# Single replacements in an antibody Fv against a Bradyrhizobium PRC-barrel domain protein

Target sequence: MSWSSSGEERAINILRELHAAEDELVGRAVVMSDGKAGAIDRIDLDDLHGLRISISGHEGQWPISTVKSIQS

Starting Fv (heavy chain H: and light chain L:, each numbered sequentially): VH: EVQLVESGGGLVQPGGSLRLSCAASGFTFSNPFDHWVRQAPGKGLEWVAATFPNVGYITYADSVKGRFTISADTSKNTAYLQMNSLRAEDTAVYYCARQVYGGRPLTEYWGQGTLVTVSS VL: DIQMTQSPSSLSASVGDRVTITCRASQSTDPSVAWYQQKPGKAPKLLIYSNGKLESGVPSRFSGSRSGTDFTLTISSLQPEDFATYYCQQYNNPYTFGQGTKVEIK

The two are predicted to dock like this:
């Protein structure tokens, strides 16, 4: 097994899952645990903080674990 | 030509009830977050209640909890405020305001207000 | 609940003056803040959101800024149409407004 081949496959799978999450989540209405409300307009993967979301009309990003309510 | 129009204000005695409506038109985005904000004559703005129907979220100011009920009929693009056990301090112009979210930042919209007077 | 303490309650200024209005949040949370203009007999109008982002169609003489829990609206060169009352609002639910600042032209 080559580390470069295994690493490439892992990177491609991570990017696919990120794009799938974007397709599923962006545009959905949310209310966050701190009371911010809006539509998810971007998601990011941060090495230090994990999956983060941005909400239209608000500065910053928040851990997806802090979502209180989301449009199904 | 986005528009919000409040209706249902008027004169009512203390202890009475009144139902306000906020009819929305010209909106093309899907996730309305409807608010009621009031302003007593000569005073500042006070947030009253909000509903975000698409996520099943409703919240109230402490001053109106238990007396006021916010609701929305998304098929009619209309929000409502049922006001019960009205008090003199509820006298105000009541505005509806809407935040609309559909994957892009949107402007907040306001109606022109409807006057509620609670007086003996 | 986050209270917003707005100052001054009123001010008088001349056309062309720079005007500064401040709101202070009662807690060191990360509130989102908006600014509204209201003219007599009219509904409030959104000027600034996300602490400093200018709403579409609002003149660039309006700006918003943040330093810690202090939020500031600035009008760089006051115009006759800017005679109004201004409100800050934090819009993390539940929302709260500042008390308002009436801007009068000398």
């Amino acid at each position: 097994m080559s580390w470069s081949s295994s690493g490439e496959e892992r990177a491609i799978n991570i990017l696919r899952e990120l794009h799938a999450a974007e397709d599923e989540l962006v545009g959905r209405a949310v209310v966050m645990s701190d009371g911010k409300a809006g539509a998810i307009d971007r998601i990011d993967l941060d090495d230090l903080h994990g999956l983060r979301i941005s909400i239209s009309g608000h500065e910053g990003q928040w851990p997806i674990s802090t979502v209180k309510s989301i449009q199904s | 030509e986005v528009q919000l129009v409040e209706s249902g204000g008027g004169l009512v005695q203390p202890g009475g009830s009144l139902r306000l409506s906020c009819a929305a038109s010209g909106f093309t985005f899907s996730n309305p977050f409807d608010h009621w904000v009031r302003q007593a004559p000569g005073k500042g703005l006070e947030w009253v209640a909000a509903t975000f129907p698409n996520v099943g979220y409703i919240t109230y100011a402490d001053s109106v909890k238990g007396r006021f009920t916010i609701s929305a009929d998304t098929s009619k693009n209309t929000a409502y405020l049922q006001m019960n056990s009205l008090r003199a301090e509820d006298t105000a112009v009541y505005y509806c305001a809407r935040q609309v979210y559909g994957g892009r930042p949107l402007t907040e919209y306001w109606g022109q207000g409807t006057l509620v007077t609670v007086s003996s | 609940d986050i209270q917003m303490t707005q100052s001054p309650s009123s001010l008088s200024a001349s056309v062309g003056d720079r005007v500064t209005i401040t709101c202070r949040a009662s807690q060191s949370t990360d509130p989102s803040v908006a600014w509204y203009q209201q003219k007599p007999g009219k509904a409030p109008k959104l000027l600034i959101y996300s602490n400093g982002k200018l709403e579409s169609g609002v003149p660039s003489r309006f700006s918003g800024s943040r330093s810690g829990t202090d939020f500031t609206l600035t009008i760089s060169s006051l115009q006759p149409e800017d005679f109004a009352t201004y409100y800050c609002q934090q819009y993390n639910n539940p929302y709260t407004f500042g008390q308002g600042t009436k801007v009068e032209i000398k």

All structures and binding effects described here are computed predictions, not measurements.

## L:Asn92→Tyr

Replacing L:Asn92 in CDR-L3 with tyrosine sharply decreases predicted affinity. The asparagine rests against target Lys36, whereas the mutant cannot be placed reliably on the target. The ring may be too bulky for this position, and the starting Fv remains the working design.

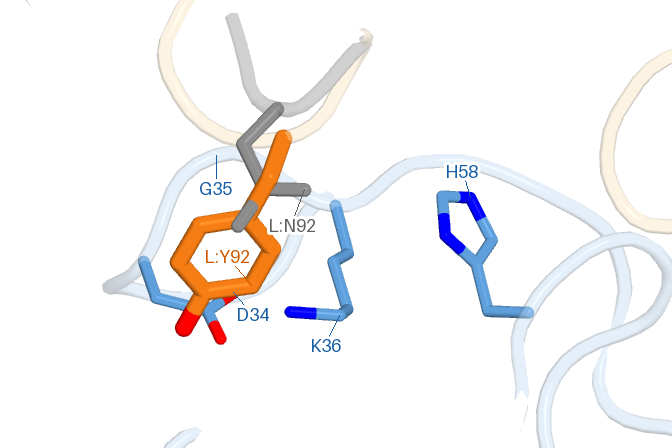
L:Asn92→Tyr overlaid on the earlier pose near target Gly35 and Lys36, with the old side chain gray, the new one orange and target residues blue. Throughout, dashed lines are the polar contacts of just the one model drawn; a bond that most other predictions lack is treated as absent in the text.

## L:Asn93→Ser

Serine at the next CDR-L3 position is predicted to be strongly deleterious. L:Asn93 lies against target Gly35, and the shorter serine may cover it too poorly. With no dependable model of the mutant complex, this explanation is tentative. The replacement is dropped.

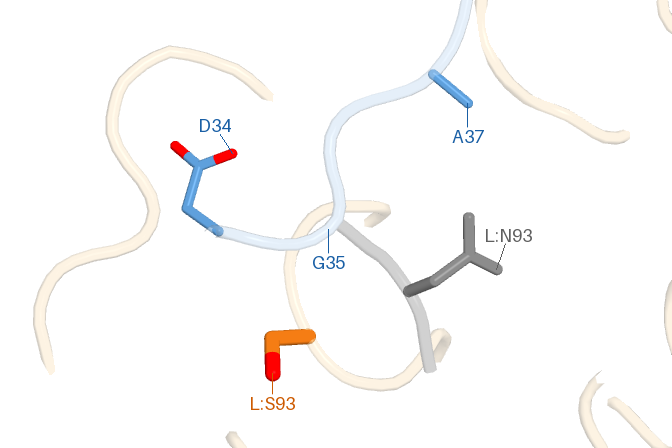
L:Asn93→Ser overlaid on the earlier pose, with target Asp34, Gly35 and Ala37.

## L:Asn93→Phe

The L:Asn93→Phe mutant is predicted to bind better and becomes the working design. Phenylalanine keeps the contact with target Gly35, reaches Ala37 and forms a backbone-to-backbone hydrogen bond with Gly35. L:Asn92 also meets Gly35, while H:Asn31 loses its hydrogen bond to the Gly27 backbone. Glycine and alanine leave the target strand exposed, so a larger nonpolar group plausibly helps by covering it.

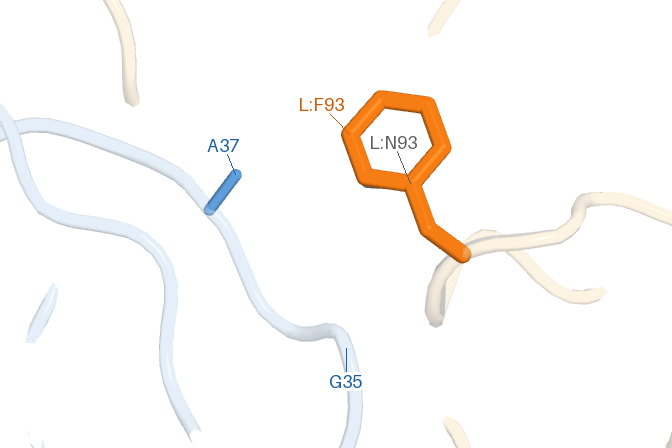
L:Asn93→Phe with target Gly35 and Ala37.

## H:Tyr57→Arg

Predicted affinity falls steeply when H:Tyr57 in CDR-H2 becomes arginine, and the replacement is discarded. Tyrosine sits against target Val31, but no convincing bound arrangement emerges for the mutant. A positive charge may be unwelcome beside this hydrophobic residue and the nearby Lys68.

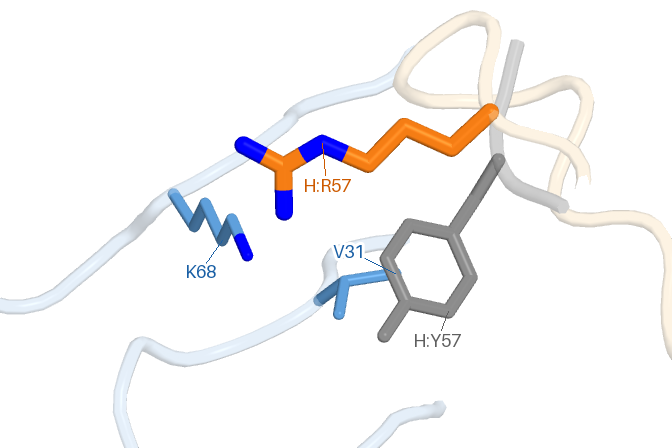
H:Tyr57→Arg overlaid on the earlier pose, with target Val31 and Lys68.

## L:Tyr49→Leu

The framework replacement L:Tyr49→Leu is predicted to be neutral and is not kept. Both side chains only graze target Gly57, suggesting that the ring contributes little. New contacts from H:Phe52 and H:Tyr101 to Gly38 bring no evident gain.

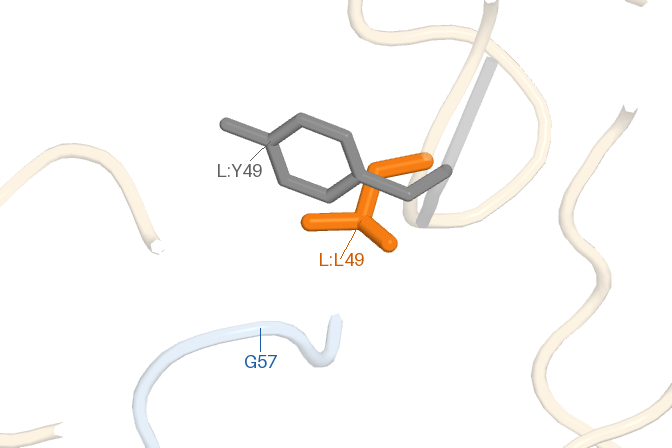
L:Tyr49→Leu with target Gly57.

## L:Phe93→Leu

Exchanging L:Phe93 for leucine increases predicted affinity, and this mutant is the new working design. Leucine retains the contact and backbone hydrogen bond with target Gly35 but no longer reaches Ala37. Elsewhere, H:Tyr57 meets Lys68, and H:Tyr101 touches Gly38 and hydrogen-bonds to the Ala37 backbone. Contacts from H:Val55 to Gln71 and from L:Asn92 to Lys36 disappear. The smaller hydrophobic side chain may cover Gly35 adequately while letting the heavy-chain loops settle more favorably.

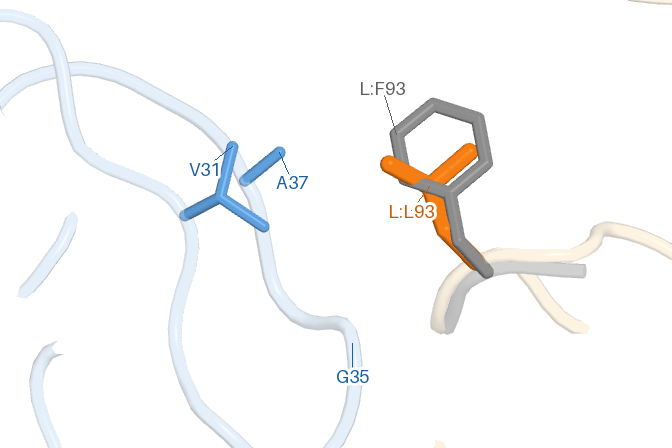
L:Phe93→Leu with target Val31, Gly35 and Ala37.

## L:Leu93→Pro

With proline in place of L:Leu93, the Fv is predicted to bind worse, so leucine stays. Proline still touches target Gly35, but the backbone hydrogen bond is lost, possibly because proline has no amide hydrogen and constrains the loop. The hydrogen bonds from L:Asn92 to the Asp34 backbone and from H:Tyr101 to the Ala37 backbone also vanish, as does the contact of H:Tyr57 with Lys68. Added contacts with Gly57, Glu59 and Gln71 apparently do not compensate.

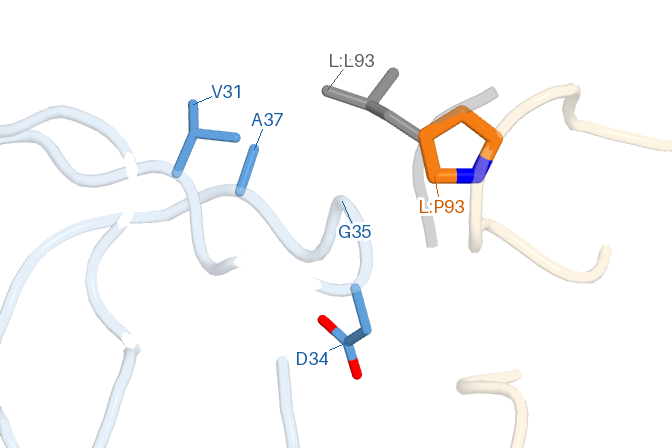
L:Leu93→Pro with target Val31, Asp34, Gly35 and Ala37.

## H:Tyr57→Asn

H:Tyr57→Asn leaves predicted affinity essentially unchanged and is not adopted. Asparagine maintains the contact with target Val31 but gives up Lys68. Neither an aromatic ring nor the lysine contact therefore seems necessary.

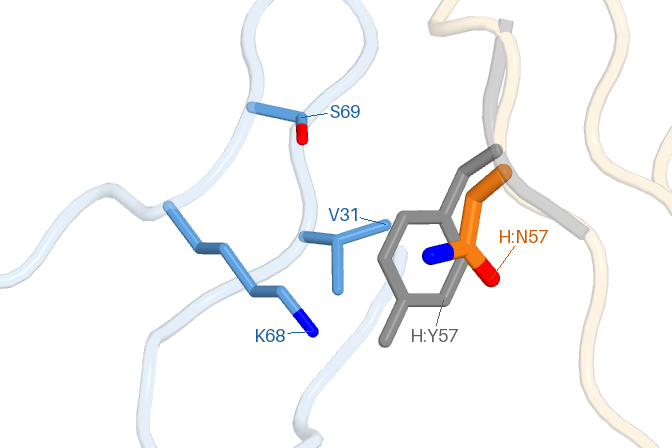
H:Tyr57→Asn with target Val31, Lys68 and Ser69.

## H:Tyr57→Phe

Phenylalanine at H:57 is predicted to be neutral, and tyrosine is retained. The ring contacts target Val31 and Lys68 as before, so the hydroxyl appears dispensable. The tolerated residues are all uncharged, consistent with charge being arginine's drawback, although arginine was tested before L:Leu93 was introduced.

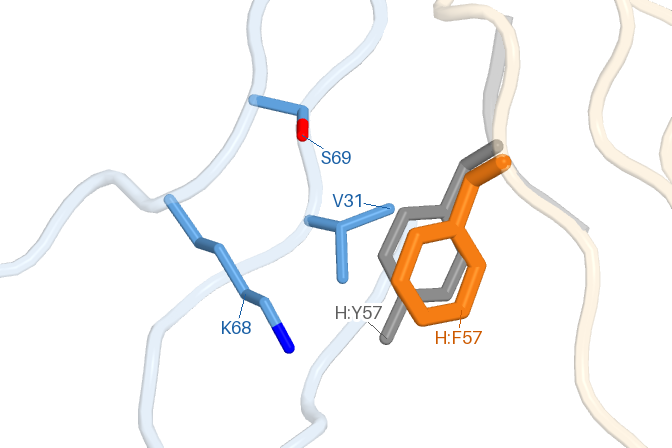
H:Tyr57→Phe with target Val31, Lys68 and Ser69.

## H:Phe52→Leu

The CDR-H2 mutant H:Phe52→Leu is predicted to bind about as well as the working design and does not replace it. Phenylalanine covers target Ala29, Ala37 and Gly38, whereas leucine shifts to Val31, and H:Val55 regains Gln71. One nonpolar contact seems able to substitute for another on this surface.

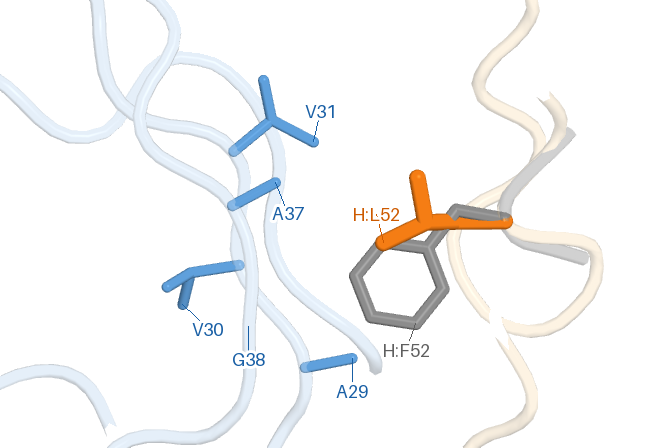
H:Phe52→Leu with target Ala29, Val31, Ala37 and Gly38.

## H:Leu106→His

Histidine in place of H:Leu106 in CDR-H3 has no clear effect on predicted affinity and is not carried forward. Either residue makes only glancing contact with target Gly57, which probably explains why the change in polarity matters little.

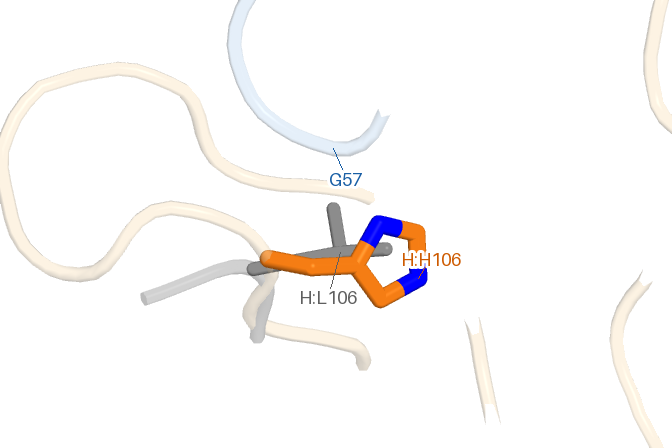
H:Leu106→His with target Gly57.

## H:Tyr101→Phe

Removing the hydroxyl of H:Tyr101 in CDR-H3 is predicted to be neutral, so the working design stands. Phenylalanine stays against target Gly38 and Ala39 but loses the Ser56 contact and the hydrogen bond to the Ala37 backbone. Meanwhile, H:Pro105 gains a backbone-to-backbone hydrogen bond with Gly57. Either the original bond is worth little or the new one offsets its loss.

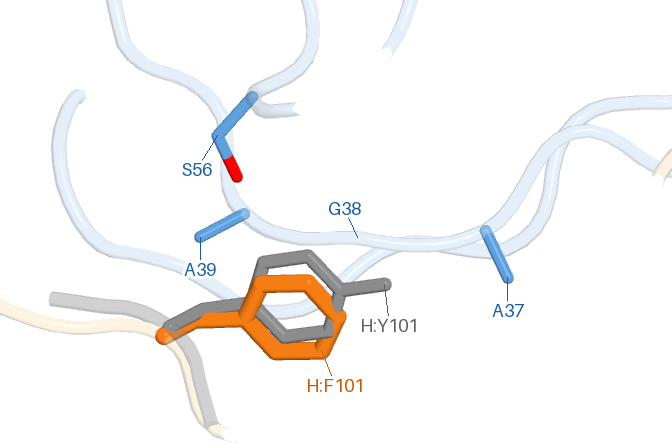
H:Tyr101→Phe with target Ala37, Gly38, Ala39 and Ser56.

## H:Phe52→Asn

Asparagine at H:52 causes a large decrease in predicted affinity and is rejected. Where phenylalanine covers target Ala29, Ala37 and Gly38, asparagine only brushes Ala29. H:Asn54 also loses Gln71. The hydrogen bond to the Ala37 backbone passes from H:Tyr101 to H:Gln99, and L:Ser50 switches from the backbone of Glu59 to that of Gly57. Since leucine is tolerated, the likely cause is loss of hydrophobic bulk rather than aromaticity.

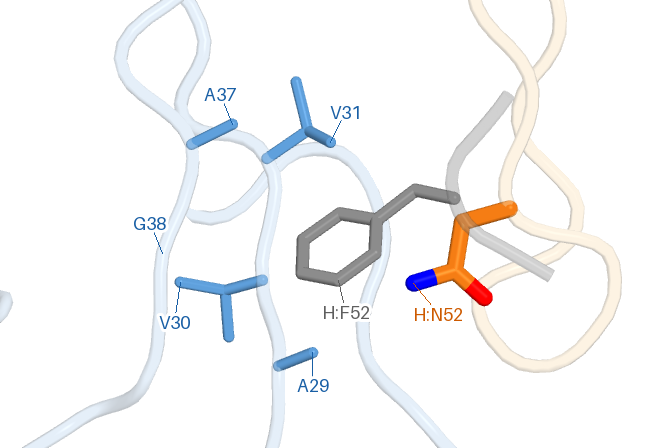
H:Phe52→Asn with target Ala29, Val31, Ala37 and Gly38.

## L:Pro31→Glu

Predicted affinity holds steady with L:Pro31→Glu in CDR-L1, and proline is kept. Proline skims target Lys36, while glutamate lies against Glu59. L:Asp30 trades its backbone hydrogen bond to Lys36 for a salt bridge with that residue, but also approaches the like-charged Asp34. L:Ser32 no longer rests against His58, and L:Ser50 loses its bond to the Glu59 backbone. These gains and losses may cancel.

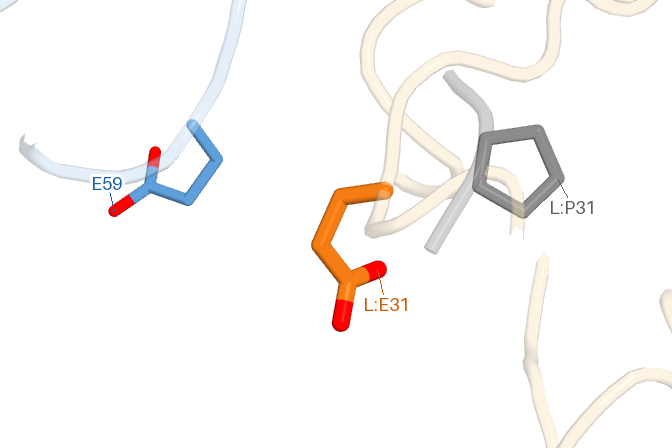
L:Pro31→Glu with target Glu59, showing the old binder overlaid on the new pose.

## H:Asn31→Ser

In CDR-H1, H:Asn31→Ser is predicted to make little difference to binding and is set aside. Asparagine hydrogen-bonds to the backbone of target Gly27, whereas serine makes no persistent contact. The bond thus seems expendable, perhaps because water can replace it.

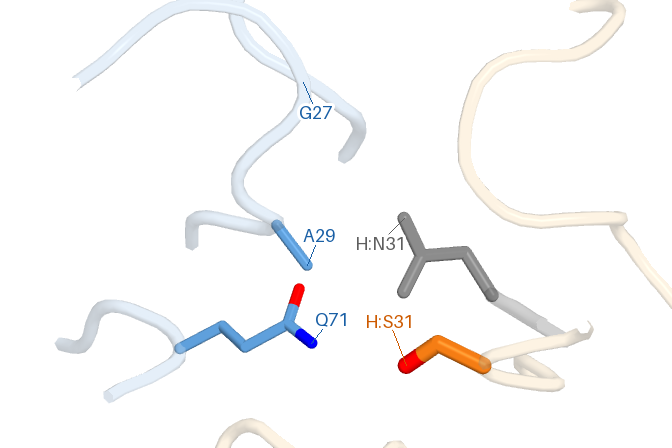
H:Asn31→Ser with target Gly27, Ala29 and Gln71.

## L:Tyr49→Arg

The L:Tyr49→Arg mutant is predicted to bind neither better nor worse and is not retained. Arginine contacts target Gly57, as tyrosine does in the working design. L:Ser50 and L:Asn51 lose their hydrogen bonds to Glu59, and H:Tyr101 loses its bond to Ala37. In exchange, L:Ser50 bonds to the Gly57 backbone and L:Asn92 regains Lys36. Together with the leucine result, this suggests a permissive position.

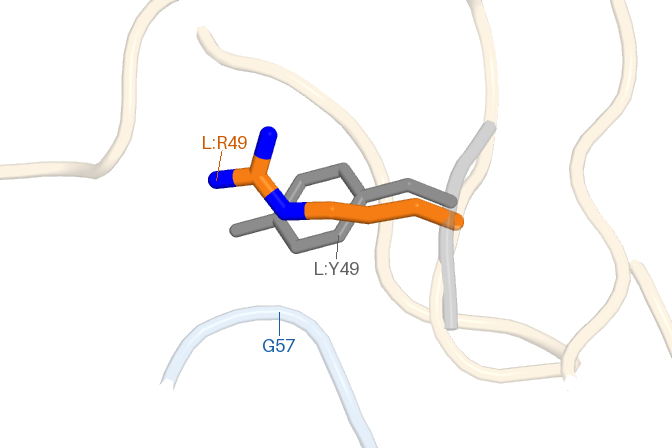
L:Tyr49→Arg with target Gly57.

## The final design

The best design differs from the start only by L:Asn93→Leu, reached through phenylalanine. It is predicted to bind far better than the starting Fv, with moderate confidence in the modelled interface.

Final sequence: VH: EVQLVESGGGLVQPGGSLRLSCAASGFTFSNPFDHWVRQAPGKGLEWVAATFPNVGYITYADSVKGRFTISADTSKNTAYLQMNSLRAEDTAVYYCARQVYGGRPLTEYWGQGTLVTVSS VL: DIQMTQSPSSLSASVGDRVTITCRASQSTDPSVAWYQQKPGKAPKLLIYSNGKLESGVPSRFSGSRSGTDFTLTISSLQPEDFATYYCQQYNLPYTFGQGTKVEIK

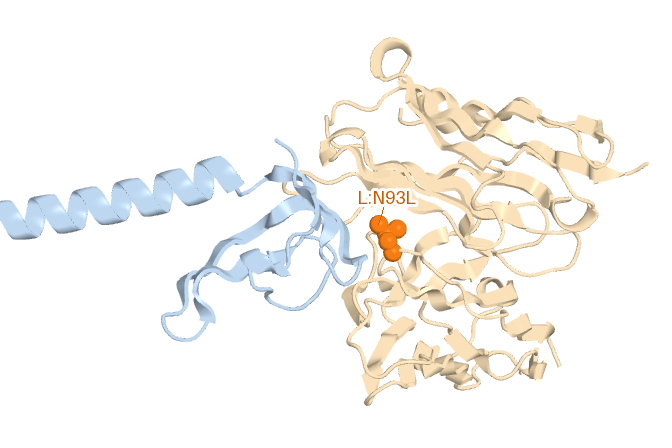
The final complex, with the target pale blue, the binder pale orange and the side chain that differs from the start, L:Leu93, as orange spheres.

## What the target wants from a binder

The predictions favor nonpolar cover over the small residues of the target's strands. L:93 does best with leucine against target Gly35 and a backbone able to hydrogen-bond to it. H:52 needs a sizeable hydrophobic residue, phenylalanine or leucine, on the patch formed by Ala29, Val31, Ala37 and Gly38. H:57 accepts uncharged tyrosine, phenylalanine or asparagine beside Val31, and H:101 accepts either tyrosine or phenylalanine over Gly38 and Ala39.

Light-chain residues, including L:Ser32, L:Ser50, L:Asn51 and L:Tyr91, supply hydrogen bonds to the target loop from Gly57 to Glu59, but these were not replaced directly. H:31, H:106, L:31 and L:49 tolerate the replacements tried without predicted gain. The models argue against tyrosine at L:92, serine or proline at L:93, asparagine at H:52 and arginine at H:57.